The nanobody covered a mostly loop-built surface of its target, a DUF1033 domain-containing protein, where exposed aromatic rings lay among acidic side chains, with a lysine and an asparagine nearby. The structures and binding effects described here, however plausible, were computed and not measured.

Target sequence: MFKIIYMKADYEPWWQFDGWQDYIVSIEEFEAEEVFENALAEKLGQFRKKFPYENIKNQKYYAFWTHEEREYCEACEDDAQIYHGIIIEKE

Starting nanobody: EVQLVESGGGLVQPGGSLTLSCAASGFTFSDYEFAWYRQAPGKKRELVAYIDTDGSSNYMKSVKGRFTISRDNAKNSVYLQMNSLRAEDTAVYYCAAYDFDIDLEYWGQGTLVTVSS

Predicted starting complex, target first:
């Protein structure tokens, strides 16, 4: 079982603060590895077209962003960078 | 030899403040991202705050506005300023260092913070 998890948060997906699951936008599941690999490649390609900045950790966590996408953080009293996170899970 | 040594823990009353320090050695400090974790008795270890190589930081929801993580590259040190402390902040606090590009992580031995009246 393979999963592609898409989340949006004001932190990169590898940090995984408690409650990070509340920021999941979608989960895609695959039984076959080849189907998963093709789906992942397509999703990463789409994100790379939309977002100029990217970082990858452990070939498991991907962060995509643009500097213009920020949301006000009242606790911070400042704007917070929004990250589009992709997480790979293999079960 | 990589070492992370936490200090600054202790007993403090609710509403009080403490500053934790993490002294790092054995690697190029400025290339690493750092985090503070905490673990209360009988509970899972949880991420409290992180700071990346360029100084950007974030916090768990319950400590935002009360805790501040910082780094001083000249002193090879990471700090956690804890204000408005509450009983639920009682835990052993751990410093961690990450080089995610090569899947390396290092951990300190922890420092105990007790918030009690």

Residues were numbered sequentially along each chain, without an antibody numbering scheme, and both chains happened to have an Asn58. Each step altered the parent sequence, meaning the best design so far, and its changes were carried forward only where stated.

## Step 1: Glu33Tyr and Asn58Val

As a result of Glu33Tyr in CDR1 and Asn58Val in CDR2, predicted affinity decreased. Glu33 had rested against target Trp15, while binder Asn58 had hydrogen-bonded to target Asp10 and touched Phe17. A valine side chain cannot make such bonds, but the variant had no reliable model, and neither change could be blamed alone.

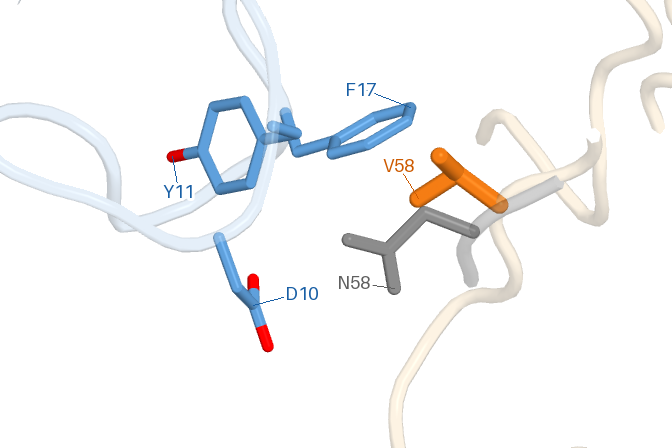
Asn58Val near target Asp10, Tyr11 and Phe17, with the old side chain gray, the new one orange and target residues blue. In every panel, a dashed line is a polar contact in that particular model; the description keeps to bonds found in a majority of the models.

## Step 2: Asp101Ile

Swapped into the parent sequence, the CDR3 change Asp101Ile impaired predicted binding. The aspartate had made no consistent target contact and the variant could not be placed confidently, so contacts did not explain the loss.

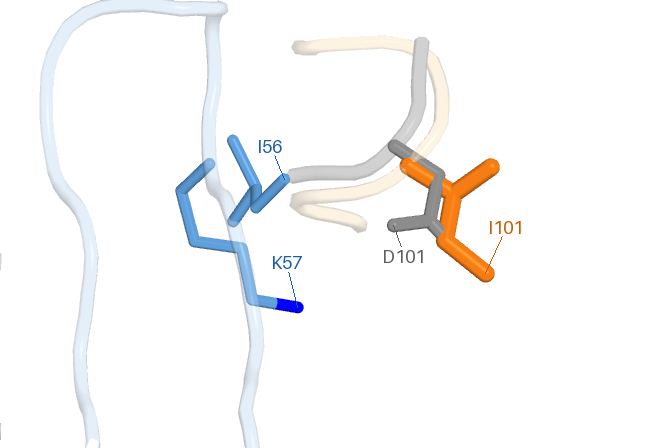
Asp101Ile, overlaid on the parent's pose, near target Ile56 and Lys57.

## Step 3: Phe100Ser and Asp103Tyr

With Phe100Ser and Asp103Tyr in CDR3, the binder was predicted to underperform the parent sequence. Phe100 had lain against target Trp14, Trp15 and Lys57, and Asp103 had hydrogen-bonded to target Asn58. Removing one ring or adding another may have upset the loop's fit, though the new arrangement was uncertain.

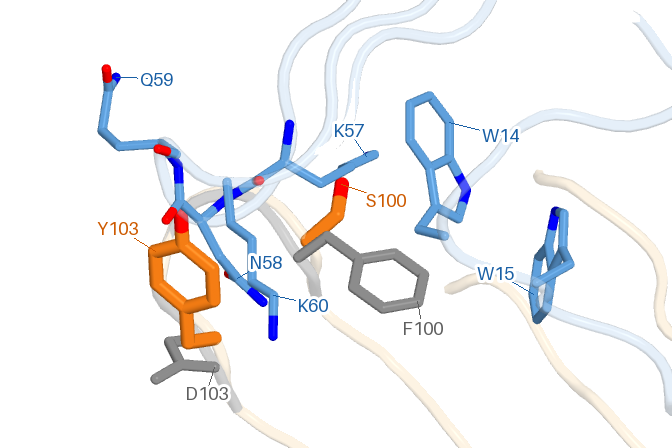
Phe100Ser and Asp103Tyr, overlaid on the parent's pose, near target Trp14, Trp15, Lys57 and Asn58.

## Step 4: Tyr50Phe

The main point about Tyr50Phe in CDR2 was that it weakened the modelled interaction. Tyr50 had nestled against target Tyr11, Trp15 and Phe17 and hydrogen-bonded to Glu12. Phenylalanine lacks only the hydroxyl, yet gave no dependable complex, suggesting that this bond mattered.

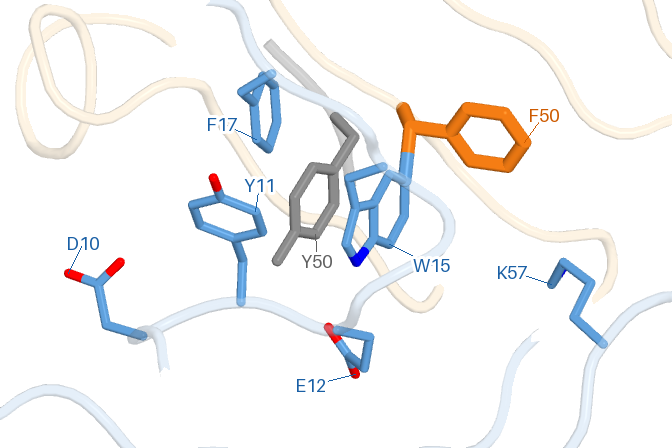
Tyr50Phe among target Tyr11, Glu12, Trp15 and Phe17.

## Step 5: Asn58Glu and Asp103His

Relative to the parent sequence, Asn58Glu and Asp103His made a poorer predicted binder. The original side chains had hydrogen-bonded to target Asp10 and target Asn58, respectively. Glutamate may have been repelled by Asp10, but the binding mode was unresolved and the histidine could also have contributed.

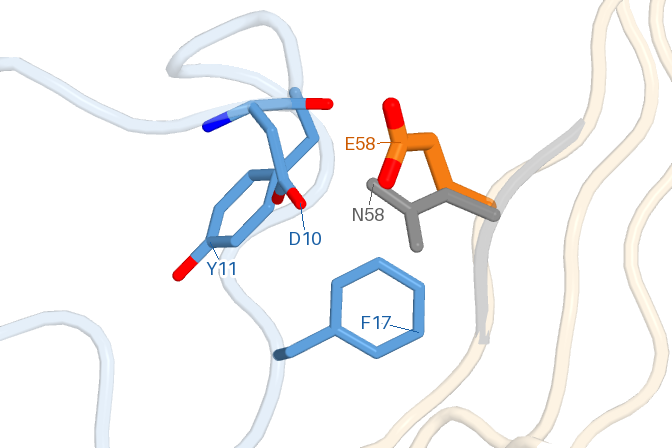
Asn58Glu, overlaid on the parent's pose, near target Asp10, Tyr11 and Phe17.

## Step 6: Tyr50Leu

Following Tyr50Leu, computed affinity fell, and no trustworthy pose emerged. Leucine remained hydrophobic but offered neither a flat ring for the target's aromatic patch nor a hydroxyl for its Glu12. Hydrophobicity alone was apparently insufficient here.

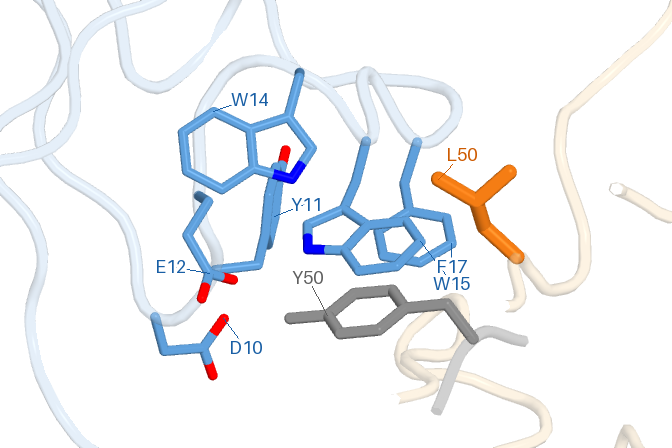
Tyr50Leu beside target Tyr11, Glu12, Trp15 and Phe17.

## Step 7: Ser56Arg

Introduced into CDR2 of the parent sequence, Ser56Arg boosted predicted binding. Serine had made no lasting target contact, whereas arginine hydrogen-bonded to target Tyr83. Its long side chain probably bridged a gap that serine could not. The change was carried forward.

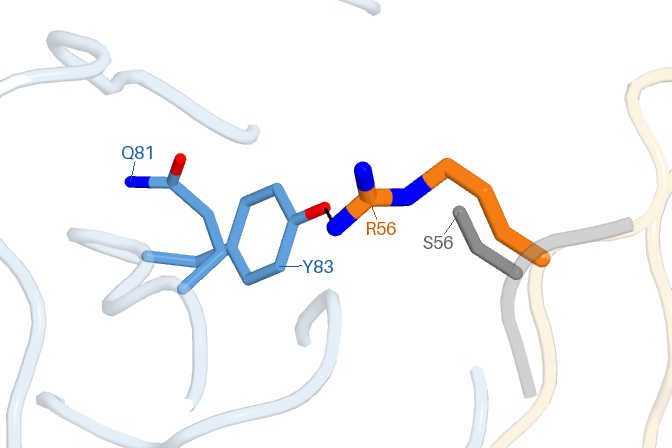
Ser56Arg near target Gln81 and Tyr83.

## Step 8: Phe34Leu and Asp103Thr

Assessed with Phe34Leu in CDR1 and Asp103Thr in CDR3, the binder outperformed the parent sequence in the prediction. Neither residue at position 34 steadily touched the target, and threonine gave up aspartate's hydrogen bond to target Asn58, only grazing it.

Nearby, however, the backbone of Phe100 gained a hydrogen bond to target Lys57, and Asp101 gained one to the backbone of target Asn58. CDR3 may have settled into a better position, although neither change could be credited alone. Both were kept.

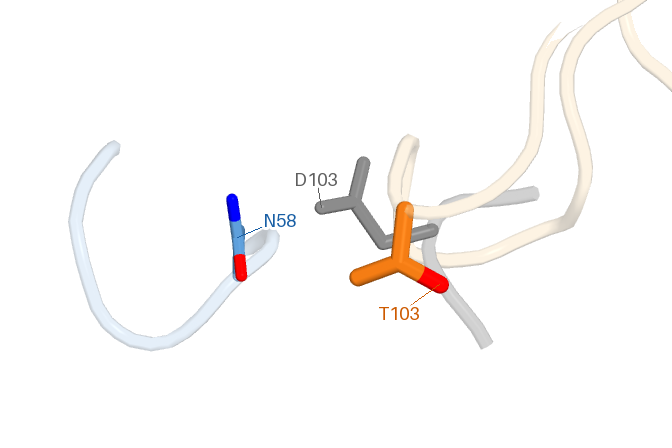
Asp103Thr beside target Asn58.

## Step 9: Thr103Asn

What mattered about Thr103Asn was that it weakened the predicted interaction. Asparagine restored a hydrogen bond to target Asn58, but Phe100 lost its backbone bond to target Lys57, and binder Ile102 lost its packing against target Trp14 and Lys57. One local bond apparently came at the expense of the rest of the loop.

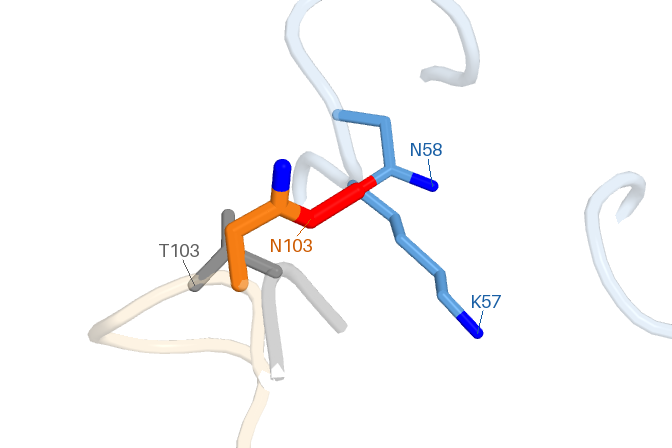
Thr103Asn, with the parent overlaid on the new pose, near target Lys57 and Asn58.

## Step 10: Tyr50His and Phe100Tyr

Compared with the parent sequence, Tyr50His and Phe100Tyr made a far poorer predicted binder. His50 still touched target Trp15 and Phe17 and hydrogen-bonded to Trp15, but no longer reached Tyr11 or Glu12. Binder Asn58 also lost a bond to target Asp10. Tyr100 kept the backbone bond to target Lys57 and added a bond to target Asn55. The CDR2 losses plausibly outweighed these gains, though the changes were not tested separately.

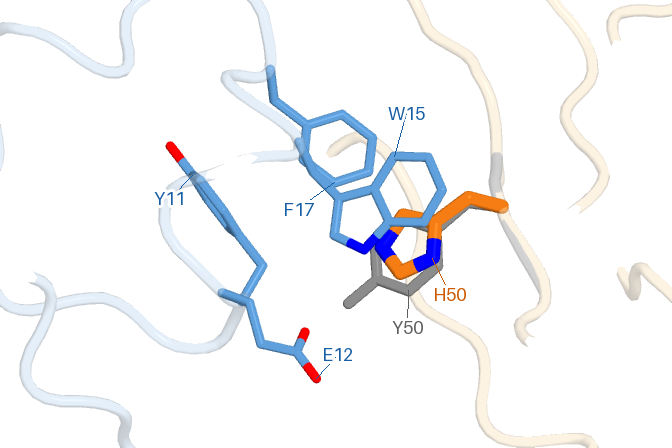
Tyr50His among target Tyr11, Glu12, Trp15 and Phe17.

## Step 11: Tyr50Asn and Asp101Lys

As a result of Tyr50Asn and Asp101Lys, predicted affinity dropped sharply, leaving no credible model of the complex. Asparagine lacked the ring that had met the target's aromatic patch. Lysine replaced an acceptor for the backbone of target Asn58 with a positive charge that target Lys57 might repel. Either could have been costly.

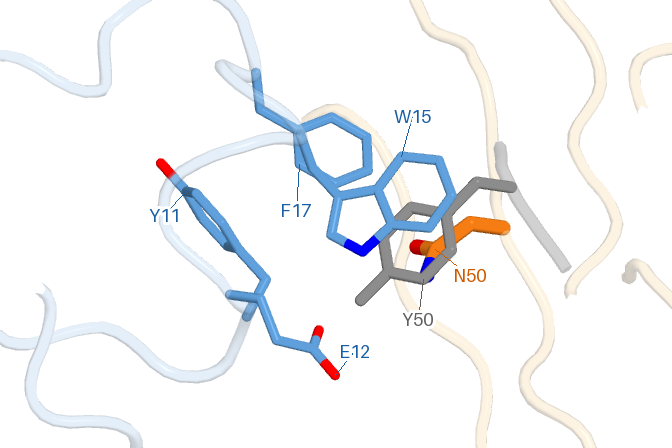
Tyr50Asn near target Tyr11, Glu12, Trp15 and Phe17.

## Step 12: Glu33Asp and Tyr98Ile

Placed together in the parent sequence, Glu33Asp in CDR1 and Tyr98Ile in CDR3 improved modelled binding. Aspartate preserved glutamate's salt bridge with target Lys57, and both positions still leaned on target Trp15. The smaller side chains may have fitted more comfortably, but the unchanged contacts did not explain the gain. Both changes were retained.

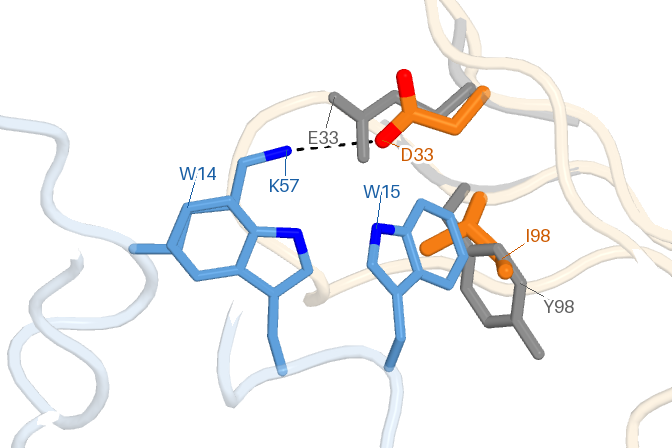
Glu33Asp and Tyr98Ile near target Trp14, Trp15 and Lys57.

## Step 13: Asp99Tyr and Thr103Asp

With Asp99Tyr and Thr103Asp in CDR3, the binder fell short of the parent sequence in predicted binding. Position 99 had no stable target contact before or after. Asp103 hydrogen-bonded to target Asn58, and Phe100 gained packing against target Trp14 and Lys57. However, the Asp33 salt bridge, the Asp101 hydrogen bond and the contact of Ile102 with target Trp14 disappeared, suggesting a trade like that in step 9.

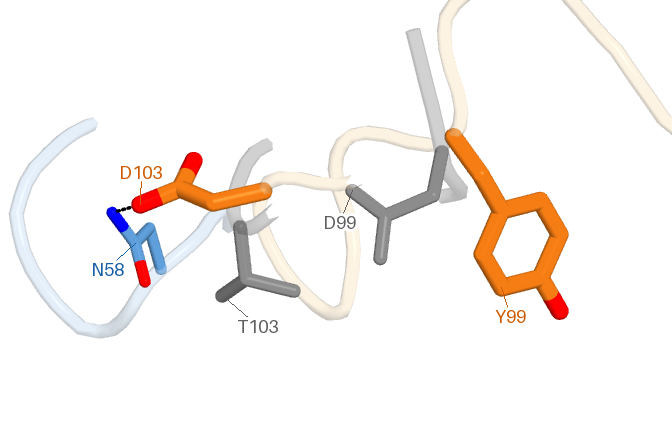
Thr103Asp and Asp99Tyr with target Asn58.

## Step 14: Tyr59Ile and Ile102Leu

The key point about Tyr59Ile in CDR2 and Ile102Leu in CDR3 was that they greatly weakened the computed interaction. Position 59 only brushed target Phe17 in either form, while Leu102 lost isoleucine's hold on target Trp14 and Lys57. Phe100 gained packing there and against target Trp15, but its backbone bond and the Asp33 salt bridge were lost. Isoleucine's branching may have suited the site, although a role for Tyr59 could not be excluded.

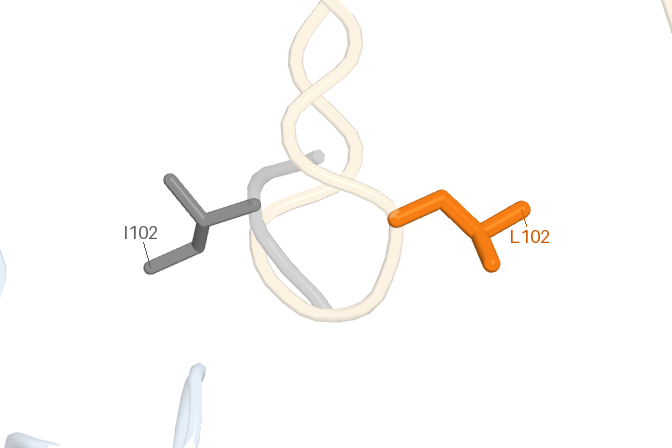
Ile102Leu, with the parent overlaid on the new pose and no target residue close enough to draw.

## Step 15: Asn58Leu and Thr103Ile

Relative to the parent sequence, Asn58Leu and Thr103Ile gave a much poorer predicted binder, with no well-defined placement. Leucine could not reproduce asparagine's hydrogen bonds to the side chain and backbone of target Asp10. Since Thr103 had scarcely touched the target, this seemed the likelier cause, but it was not isolated.

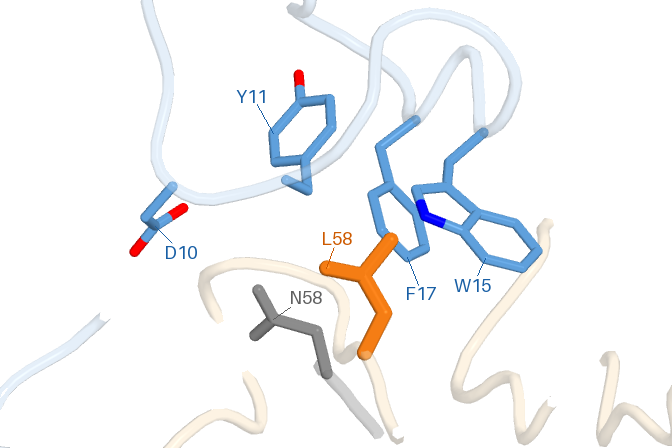
Asn58Leu near target Asp10, Tyr11, Trp15 and Phe17.

## Step 16: Asp101Leu

After Asp101Leu, expected affinity decreased steeply. Aspartate had hydrogen-bonded to the backbone of target Asn58, whereas leucine found no steady partner. Ile98 left target Trp15, Ile102 left target Trp14, and Phe100 exchanged its backbone bond for packing against both tryptophans and Lys57. Together with step 2, this suggested that Asp101 helped to shape CDR3 beyond making one bond.

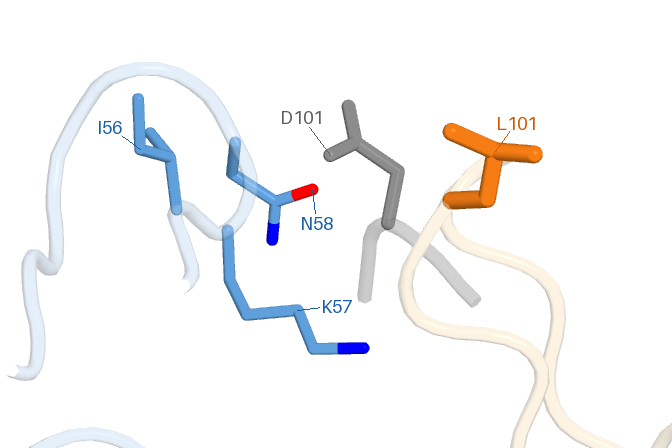
Asp101Leu near target Ile56, Lys57 and Asn58.

## The resulting design

The best design came from step 12 and combined Glu33Asp, Phe34Leu, Ser56Arg, Tyr98Ile and Asp103Thr. It had a confidently modelled interface and was predicted to bind far better than the start.

Final sequence: EVQLVESGGGLVQPGGSLTLSCAASGFTFSDYDLAWYRQAPGKKRELVAYIDTDGRSNYMKSVKGRFTISRDNAKNSVYLQMNSLRAEDTAVYYCAAIDFDITLEYWGQGTLVTVSS

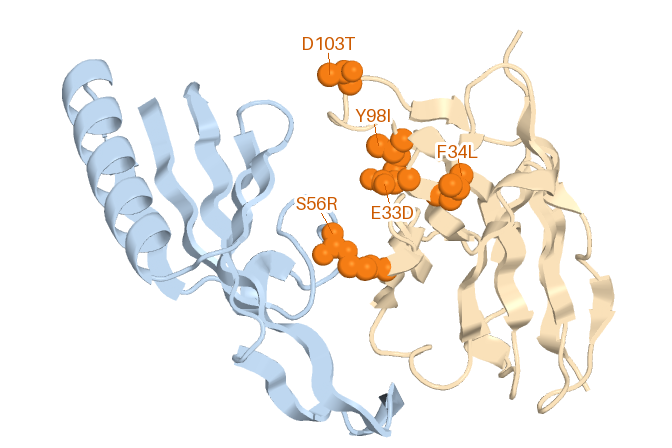
The final complex, with the target pale blue, the binder pale orange and side chains that differ from the start as orange spheres.

The predictions favored covering the target's Trp15 and Phe17 with binder Leu47, Tyr50, Met60 and Ile98. Position 50 did best with both a ring and a hydroxyl. Around this core, they favored asparagine at 58 and lysine at 64 facing target Asp10, a long hydrogen-bond donor at 56, and an acid at 33 facing target Lys57. Leu47, Met60 and Lys64 were never varied.

In CDR3, the preferred arrangement had Asp101 bonded to the target backbone, the Phe100 backbone bonded to target Lys57, Ile102 against target Trp14, and a lightly engaged threonine at 103. The predictions argued against replacing Tyr50, making position 101 hydrophobic and, from paired changes only, replacing binder Asn58. They also disfavored gaining a single hydrogen bond at the cost of the surrounding contacts.